# Substitutions in an antibody Fv against tubulin-specific chaperone A

The target was tubulin-specific chaperone A from Tulasnella calospora MUT 4182. The site was a helical surface where charged side chains surround a few hydrophobic ones. Every structure and binding outcome here was predicted by computation, and none was measured.

Target sequence: MSEAKDLQKQLRIKSGVVERLIKELGVYQKEEEAEVRRVEKLKAEGAEGADIRQAENVLKEAQKMVPDAQKRMSGAVEDLRGVFDLAKDPSSPLPADDEMLLKAKEALEKAEA

Starting Fv: VH: EVQLVESGGGLVQPGGSLRLSCAASGYAFRADIMNWVRQAPGKGLEWVGWIRPAIGRPTYAADFKRRFTFSLDTSKSTAYLQMNSLRAEDTAVYYCAKDGDDPYYTGFYFDVWGQGTLVTVSS VL: DIQLTQSPSSLSASVGDRVTITCSASQDVQFFLNWYQQKPGKAPKVLIYFGDQLYSGVPSRFSGSGSGTDFTLTISSLQPEDFATYYCQQMWTIPWTFGQGTKVEIK

Here is the predicted structure of the unmutated complex.
């Protein structure tokens, strides 16, 4: 496999992994937000203590997923950034307008937003 | 050698409960996601859900969220599937399957599967 | 949920034939499409991941292609041990879903 094709393959796969993990993080963040609102609603309605405690336990479980997803995404971003920096170097066999290089740039910008 | 061994299947009546075990060996149990997949007789594969041992919170496919519970015993490298309020349509071979062995790319395919354990729900 | 439809549902072929199985997704799954082989009475085994990456130890007669919504598994020269059911799986959007399967029978 040529040096250029190997870089393009790594950029494609690593960019896609970053995008999937950004999506996953977003899902867990929405779940946490929903569970916060549910706990607040139950308290405002004067629900029984047992019901509030159960909802708080569900919230705590949902909260665990967000830091884990963030850590996984950050690791994938670091991995992509390493290859991206090599691929954009002037000595790289890839032109500056390479499709996979541009896709990687977009994924990195999305992760940082 | 990575191995997953399911156990705990059997015959149970509708409305009953059953706990399946998935004993893992040959890899770092806490590092990889554990999946449960089922296959009804003569049918295709259906994902039940997954759990990451390091975090402990499972994710279930919607149909199973209320009746099935995943848990772990990390000291025994074992995952559990507790099934409650069983129905005839839950009759299937149940597999555990781990995700690929890559530090950065976990959760993208299932590389090792157990042999499966049969659950039959019938009067 | 993302539905995966495989074509054909079954086929018969001779040893040495080129076999092509397709998987069509109801939504864009990027390249997050895997292929598994399942022999009767056995658990599935992964063949292809990320649409076109051959899993370690899988014979080179197996190949995958496609992205987005349309994917193909190809067996370039069918062997007697390839009698099995083949499943595609997407891992872009939870819940993870499988195609209905394609049964390959040797003539």
């Amino acid at each position: 496999m040529s040096e250029a094709k190997d870089l393009q393959k790594q950029l494609r796969i690593k960019s896609g992994v970053v995008e999937r993990l950004i999506k996953e993080l977003g899902v867990y963040q929405k779940e946490e937000e929903a569970e916060v609102r549910r706990v607040e609603k139950l308290k405002a309605e004067g629900a029984e203590g047992a019901d509030i405690r159960q909802a708080e336990n569900v919230l705590k479980e949902a909260q665990k997923m967000v830091p884990d997803a963030q850590k996984r995404m950050s690791g994938a971003v670091e991995d992509l950034r390493g290859v991206f920096d090599l691929a954009k170097d002037p000595s790289s066999p890839l032109p500056a307008d390479d499709e996979m290089l541009l896709k990687a740039k977009e994924a990195l910008e999305k992760a940082e937003a | 050698e990575v191995q997953l061994v399911e156990s705990g299947g059997g015959l149970v009546q509708p409305g009953g409960s059953l706990r399946l075990s998935c004993a893992a060996s040959g890899y770092a149990f806490r590092a990889d996601i554990m999946n449960w997949v089922r296959q009804a007789p003569g049918k295709g594969l259906e994902w039940v859900g997954w759990i990451r041992p390091a975090i402990g919170r499972p994710t279930y496919a919607a149909d199973f969220k209320r009746r099935f519970t995943f848990s772990l015993d990390t000291s025994k490298s074992t995952a559990y599937l507790q099934m409650n309020s069983l129905r005839a349509e839950d009759t299937a071979v149940y597999y555990c399957a781990k995700d690929g062995d890559d530090p950065y790319y976990t959760g993208f395919y299932f590389d090792v599967w157990g042999q499966g354990t049969l659950v039959t729900v019938s009067s | 949920d993302i539905q995966l439809t495989q074509s054909p549902s079954s086929l018969s072929a001779s040893v040495g034939d080129r076999v092509t199985i397709t998987c069509s997704a109801s939504q864009d799954v990027q390249f997050f499409l895997n292929w598994y082989q399942q022999k009767p009475g056995k658990a599935p085994k992964v063949l292809i991941y990320f649409g076109d990456q051959l899993y370690s130890g899988v014979p080179s007669r197996f190949s995958g292609s496609g992205s987005g919504t349309d994917f193909t598994l190809t067996i370039s020269s069918l062997q007697p041990e390839d009698f099995a059911t083949y499943y595609c799986q997407q891992m872009w959007t939870i819940p993870w879903t499988f195609g209905q399967g394609t049964k390959v029978e040797i003539k």

Numbering runs sequentially along each chain, without an antibody numbering scheme. Binder residues are marked heavy or light, and each step was made on the working design, the best one up to that point.

## Step 1: heavy R57V

Heavy R57V raised predicted binding over the starting design. In CDR-H2, heavy Arg57 had formed a salt bridge with target Glu31 and rested against Glu61, Ala62 and Met65. Valine gave up the bridge and lay against target Glu61, Lys64 and Met65. A compact nonpolar group may suit the methionine and the hydrocarbon stems of its neighbours better than a long cation does. This became the working design.

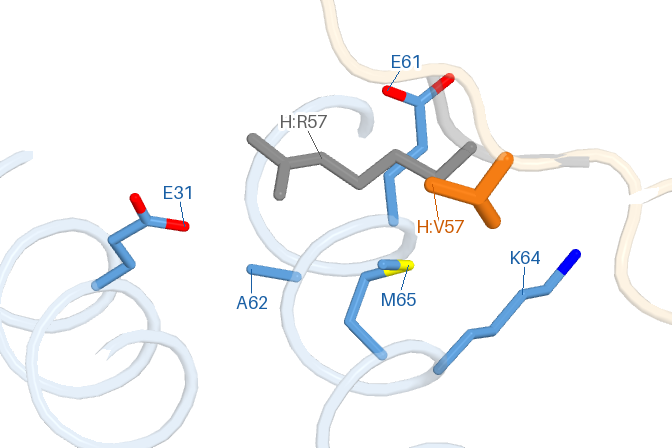
Heavy R57V with target Glu31, Glu61, Ala62, Lys64 and Met65, showing the old side chain in gray, the new one in orange and target residues in blue. Each close-up shows one of several predicted models, with close polar atoms joined by dashes; the text goes by what most predictions agree on, which may be fewer bonds.

## Step 2: heavy Y104F, light F32L/F50H

Heavy Y104F with light F32L/F50H gave a far worse predicted binder and was dropped. In CDR-H3, heavy residue 104 left target Gly75 and only grazed Lys14. Light Leu32 in CDR-L1 kept target Arg20 but lost Gly16, while light His50 in CDR-L2 lost the phenylalanine's contact with target Ile13. Heavy Gly107 also lost its backbone hydrogen bond to target Arg20. Thinner nonpolar packing may have hurt, though no single substitution can be blamed.

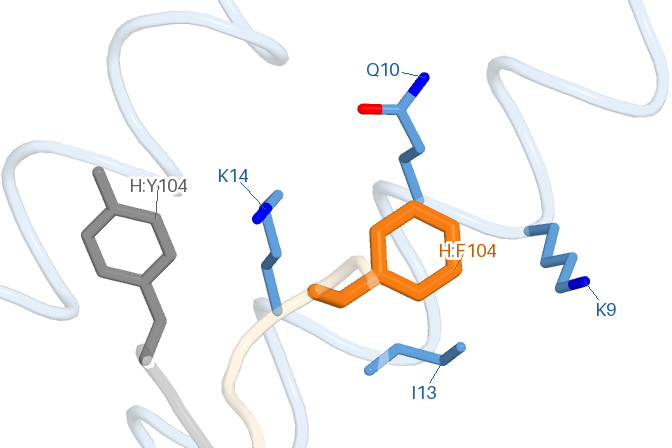
Heavy Y104F with target Lys9, Gln10, Ile13 and Lys14, the old binder overlaid on the new pose.

## Step 3: heavy Y109G

The heavy Y109G variant was predicted to bind less strongly and was not kept. Neither residue at this CDR-H3 position touched the target consistently. However, neighbouring heavy Phe108 came off target Val17 and Arg20, and the backbone hydrogen bond to Arg20 passed from heavy Gly107 to Thr106. The tyrosine likely braced the loop in a way that flexible glycine could not.

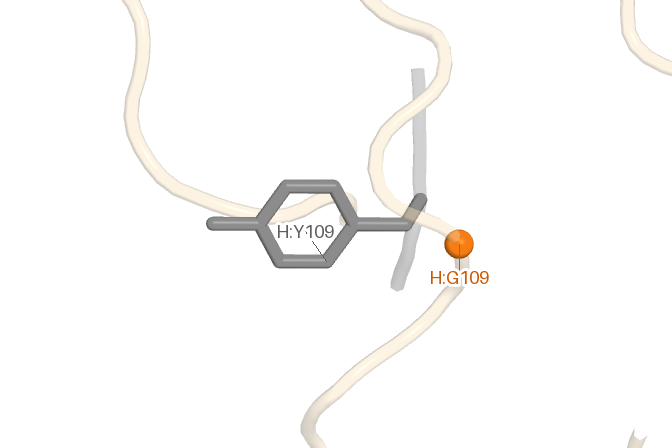
Heavy Y109G, with no target residue near enough to draw.

## Step 4: light D52L

Light D52L made the binder much less sticky toward the target in the prediction and was discarded. Light Asp52 in CDR-L2 had formed a salt bridge with target Arg12, whereas leucine could only lie against it. Light Phe50 gained contacts with that arginine, but these apparently did not make up for the missing charge pair.

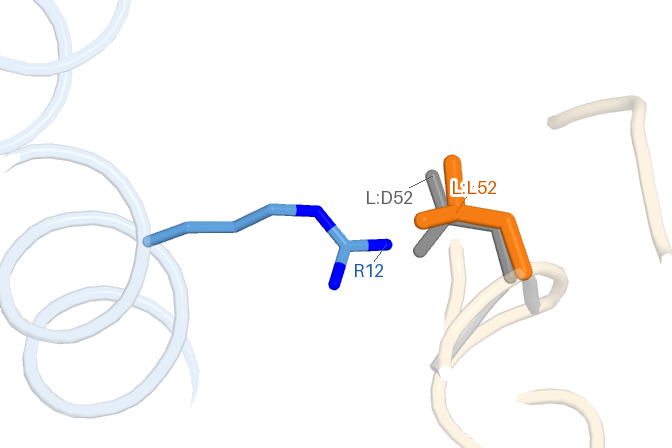
Light D52L with target Arg12, the old binder overlaid on the new pose.

## Step 5: heavy P58Y

The heavy P58Y variant was predicted to bind less tightly than the working design, which stayed in place. The CDR-H2 proline had only brushed target Glu61, and tyrosine did no more than brush Met65. Adjacent heavy Val57 lost its contact with target Glu61, so proline's rigidity may have helped position it.

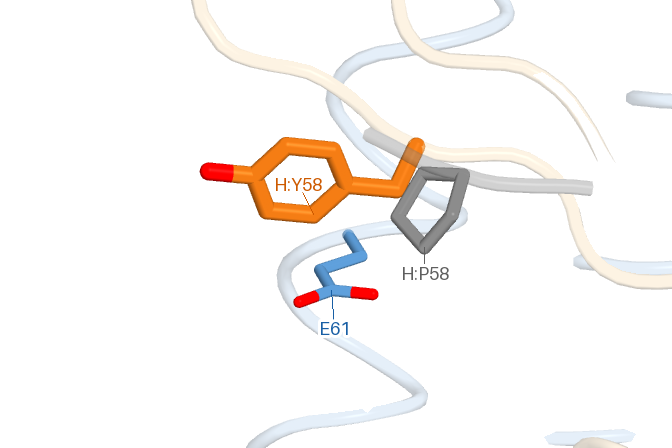
Heavy P58Y with target Glu61.

## Step 6: heavy V57K

Heavy V57K lowered predicted binding, so valine stayed. Lysine traded target Lys64 for Ala62, lying against the same residues as the original arginine but without its salt bridge. Both long cations had now fared worse than valine, suggesting that this patch preferred a short, uncharged side chain.

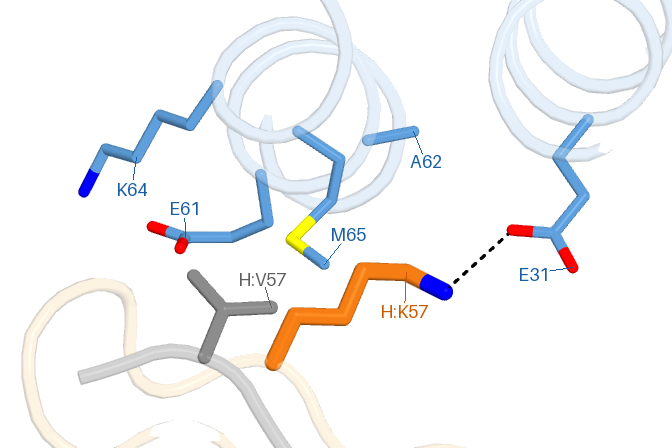
Heavy V57K with target Glu31, Glu61, Ala62, Lys64 and Met65.

## Step 7: light F32H

Light F32H produced no real change in predicted binding and was not adopted. Phenylalanine had covered target Gly16 and Arg20. Histidine lost the arginine but stayed on the glycine and hydrogen-bonded to its backbone. Glycine leaves a helix backbone exposed, so either flat ring could approach, and the new bond may have offset the lost packing.

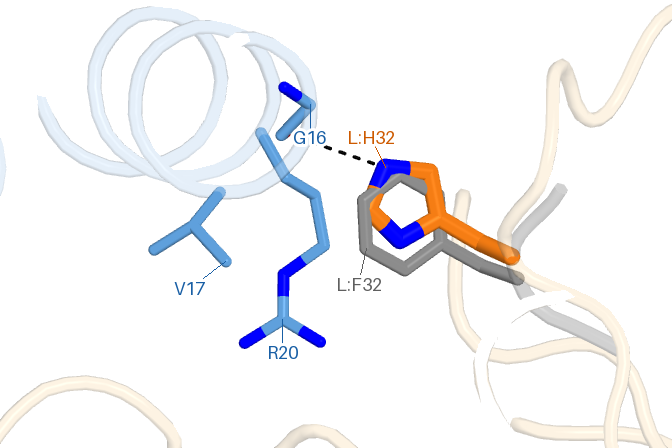
Light F32H with target Gly16, Val17 and Arg20.

## Step 8: heavy G107Y, light F31S/D52Y

The variant carrying heavy G107Y and light F31S/D52Y was expected to bind less strongly and was set aside. Heavy Tyr107 kept the backbone bond to target Arg20 and reached Arg72. In CDR-L1, light Ser31 gave up the ring's packing on target Ile13 and Gly16 for a hydrogen bond to Arg12. Light Tyr52 also hydrogen-bonded to that arginine, replacing the salt bridge. Neutral bonds may have been a poor exchange for charge pairing and nonpolar cover, but the effects could not be separated.

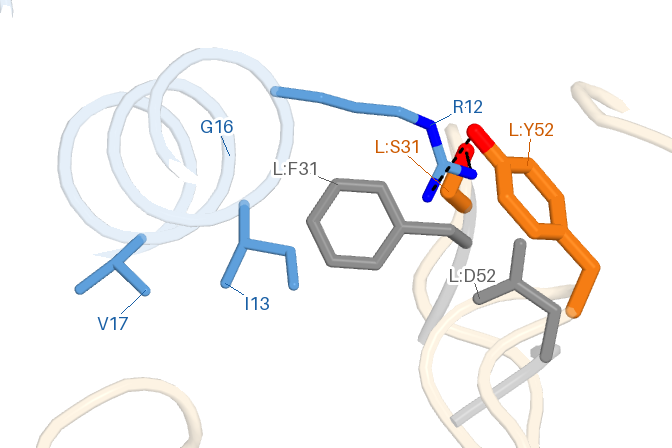
Light F31S/D52Y with target Arg12, Ile13, Gly16 and Val17.

## Step 9: light Q53A

Light Q53A left the modelled binder less sticky, so glutamine was retained. This CDR-L2 side chain had rested on target Ile13, while alanine made no lasting contact. Even a polar residue can pack through its methylene groups, and alanine was presumably too short.

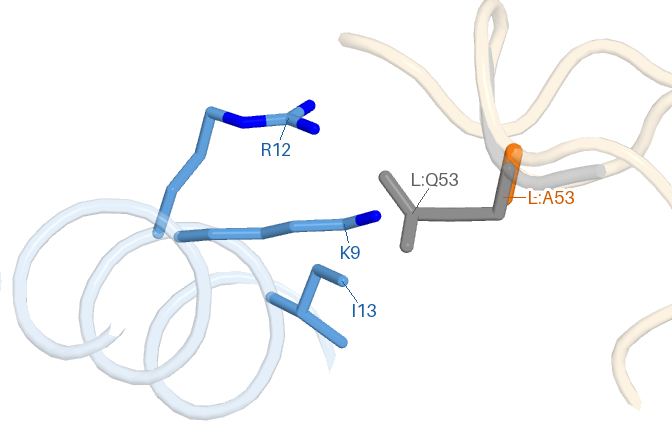
Light Q53A with target Lys9, Arg12 and Ile13.

## Step 10: light F31I/M91R/I94T

The light F31I/M91R/I94T variant was predicted to bind more tightly and became the working design. Light Ile31 held target Ile13 but released Gly16. In CDR-L3, light Arg91 kept methionine's backbone hydrogen bond to target Arg20, despite bringing like charges together. Light Thr94 lost a faint contact with target Tyr28.

These local changes did not explain the gain well. Elsewhere, heavy Tyr104 settled against target Arg72 and Ala76, and heavy Thr106 against Leu21, while heavy Tyr105 let go of Val17 and Asp79. A reseated CDR-H3 may have been responsible, but no substitution could be credited alone.

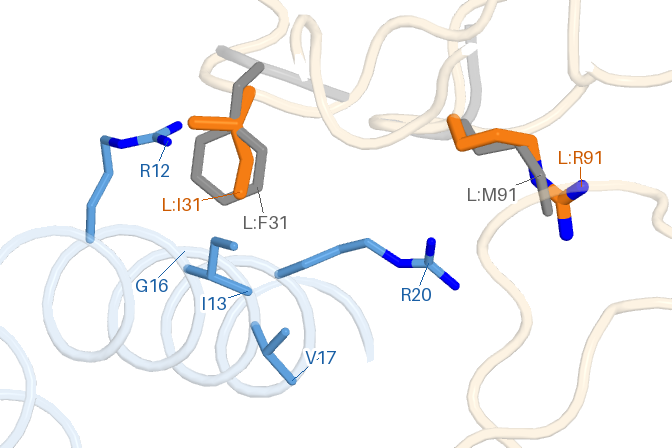
Light F31I/M91R with target Arg12, Ile13, Gly16, Val17 and Arg20.

## Step 11: light W92V

Light W92V sent predicted binding sharply down and was rejected. The CDR-L3 tryptophan had spanned target Glu19, Arg20 and Lys23, with a backbone hydrogen bond to Lys23. Valine scarcely reached Arg20, and the newly gained CDR-H3 packing disappeared too. A broad ring seemed well suited to lying across these long charged side chains.

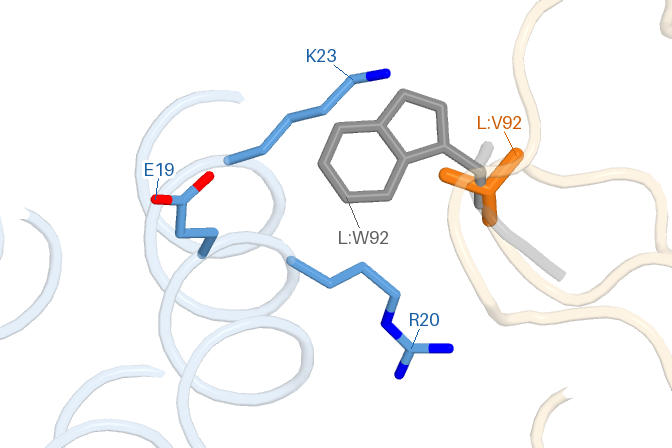
Light W92V with target Glu19, Arg20 and Lys23.

## Step 12: heavy I55E/Y104A, light F32M

Heavy I55E/Y104A with light F32M gave a worse predicted binder and was not carried forward. In CDR-H2, heavy Ile55 had packed against target Asp68; glutamate left it, perhaps repelled, and just grazed Lys64. Heavy Tyr104 had covered target Arg72, Gly75, Ala76 and Asp79, hydrogen-bonding to Asp79 and the Gly75 backbone. Alanine kept almost none of this. Light Met32 preserved phenylalanine's contacts, making the heavy substitutions the likelier causes.

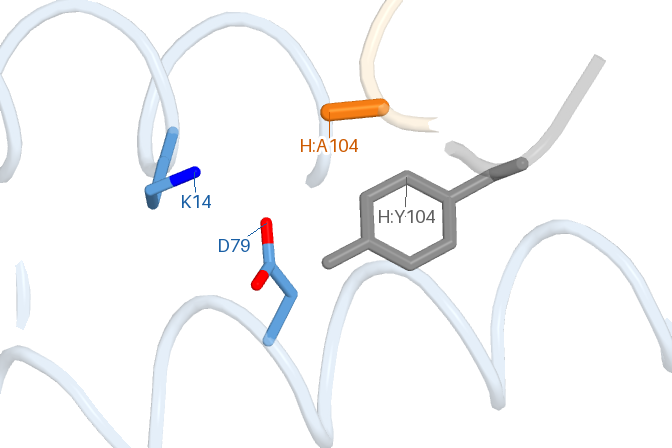
Heavy Y104A with target Lys14 and Asp79, the old binder overlaid on the new pose.

## Step 13: heavy I55F/F108R, light F32L

The variant with heavy I55F/F108R and light F32L was predicted to bind far less strongly and was dropped. The pose shifted. Heavy residue 55 moved from target Asp68 to Lys64, heavy residue 108 abandoned Val17 and Arg20, and light residue 32 left Gly16 and Arg20 for Val27. Putting a cation where heavy Phe108 had met a valine and an arginine plausibly contributed, though it was never tested alone.

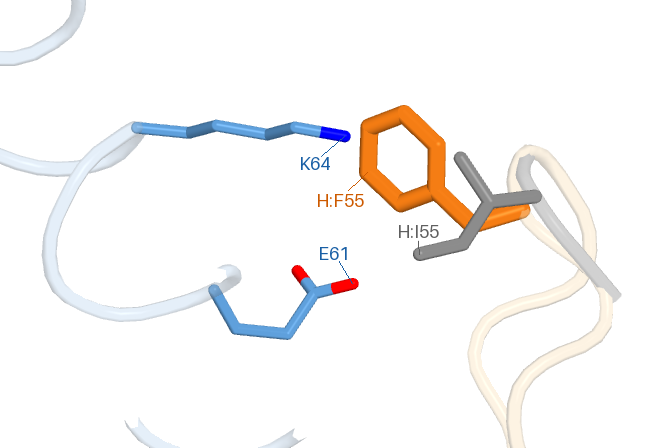
Heavy I55F with target Glu61 and Lys64, the old binder overlaid on the new pose.

## Step 14: heavy G107W, light D52Q/W92E

Heavy G107W with light D52Q/W92E made the binder far less sticky in the prediction and was discarded. Heavy Trp107 reached target Arg72 but lost the backbone bond to Arg20. Light Gln52 touched target Arg12 without a salt bridge. Light Glu92 gained a bridge to target Lys23 at the expense of tryptophan's broad packing. Both light positions had already suffered when changed alone, so several losses may have added up.

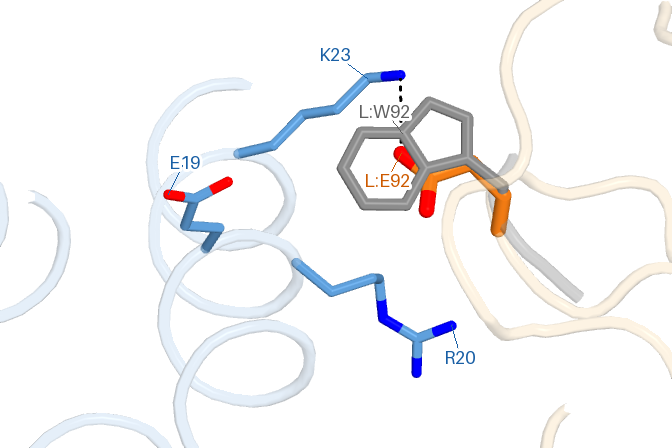
Light W92E with target Glu19, Arg20 and Lys23.

## The resulting design

The best design came from step 10 and carried heavy R57V and light F31I/M91R/I94T. It was predicted to bind better than the start, with a confidently modelled interface.

Final Fv: VH: EVQLVESGGGLVQPGGSLRLSCAASGYAFRADIMNWVRQAPGKGLEWVGWIRPAIGVPTYAADFKRRFTFSLDTSKSTAYLQMNSLRAEDTAVYYCAKDGDDPYYTGFYFDVWGQGTLVTVSS VL: DIQLTQSPSSLSASVGDRVTITCSASQDVQIFLNWYQQKPGKAPKVLIYFGDQLYSGVPSRFSGSGSGTDFTLTISSLQPEDFATYYCQQRWTTPWTFGQGTKVEIK

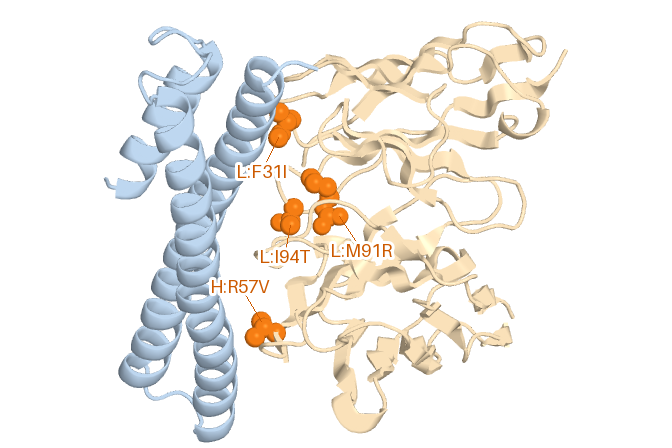
The whole final complex, with the target in pale blue, the binder in pale orange and side chains that differ from the start as orange spheres.

## What this target wants

The predictions favored a binder gathered around target Arg20, with backbone hydrogen bonds from heavy Thr106, heavy Gly107 and light Arg91, and rings from heavy Phe108, light Phe32 and light Trp92. Single substitutions supported a broad aromatic at light 92, an acid at light 52 for target Arg12, enough length at light 53 to reach target Ile13, and a compact nonpolar residue at heavy 57. Light 32 tolerated histidine.

Heavy Tyr104 near target Asp79, heavy Phe108, and light Ile31 and Phe50 on target Ile13 also carried the modelled interface, but were only tested in combinations. Heavy Arg52, paired with target Asp68, was never varied.

The predictions argued against long cations at heavy 57, neutralizing light Asp52 and shrinking light Trp92. They also favored keeping heavy Pro58 and Tyr109, which made little or no contact but appeared to hold their neighbours in place.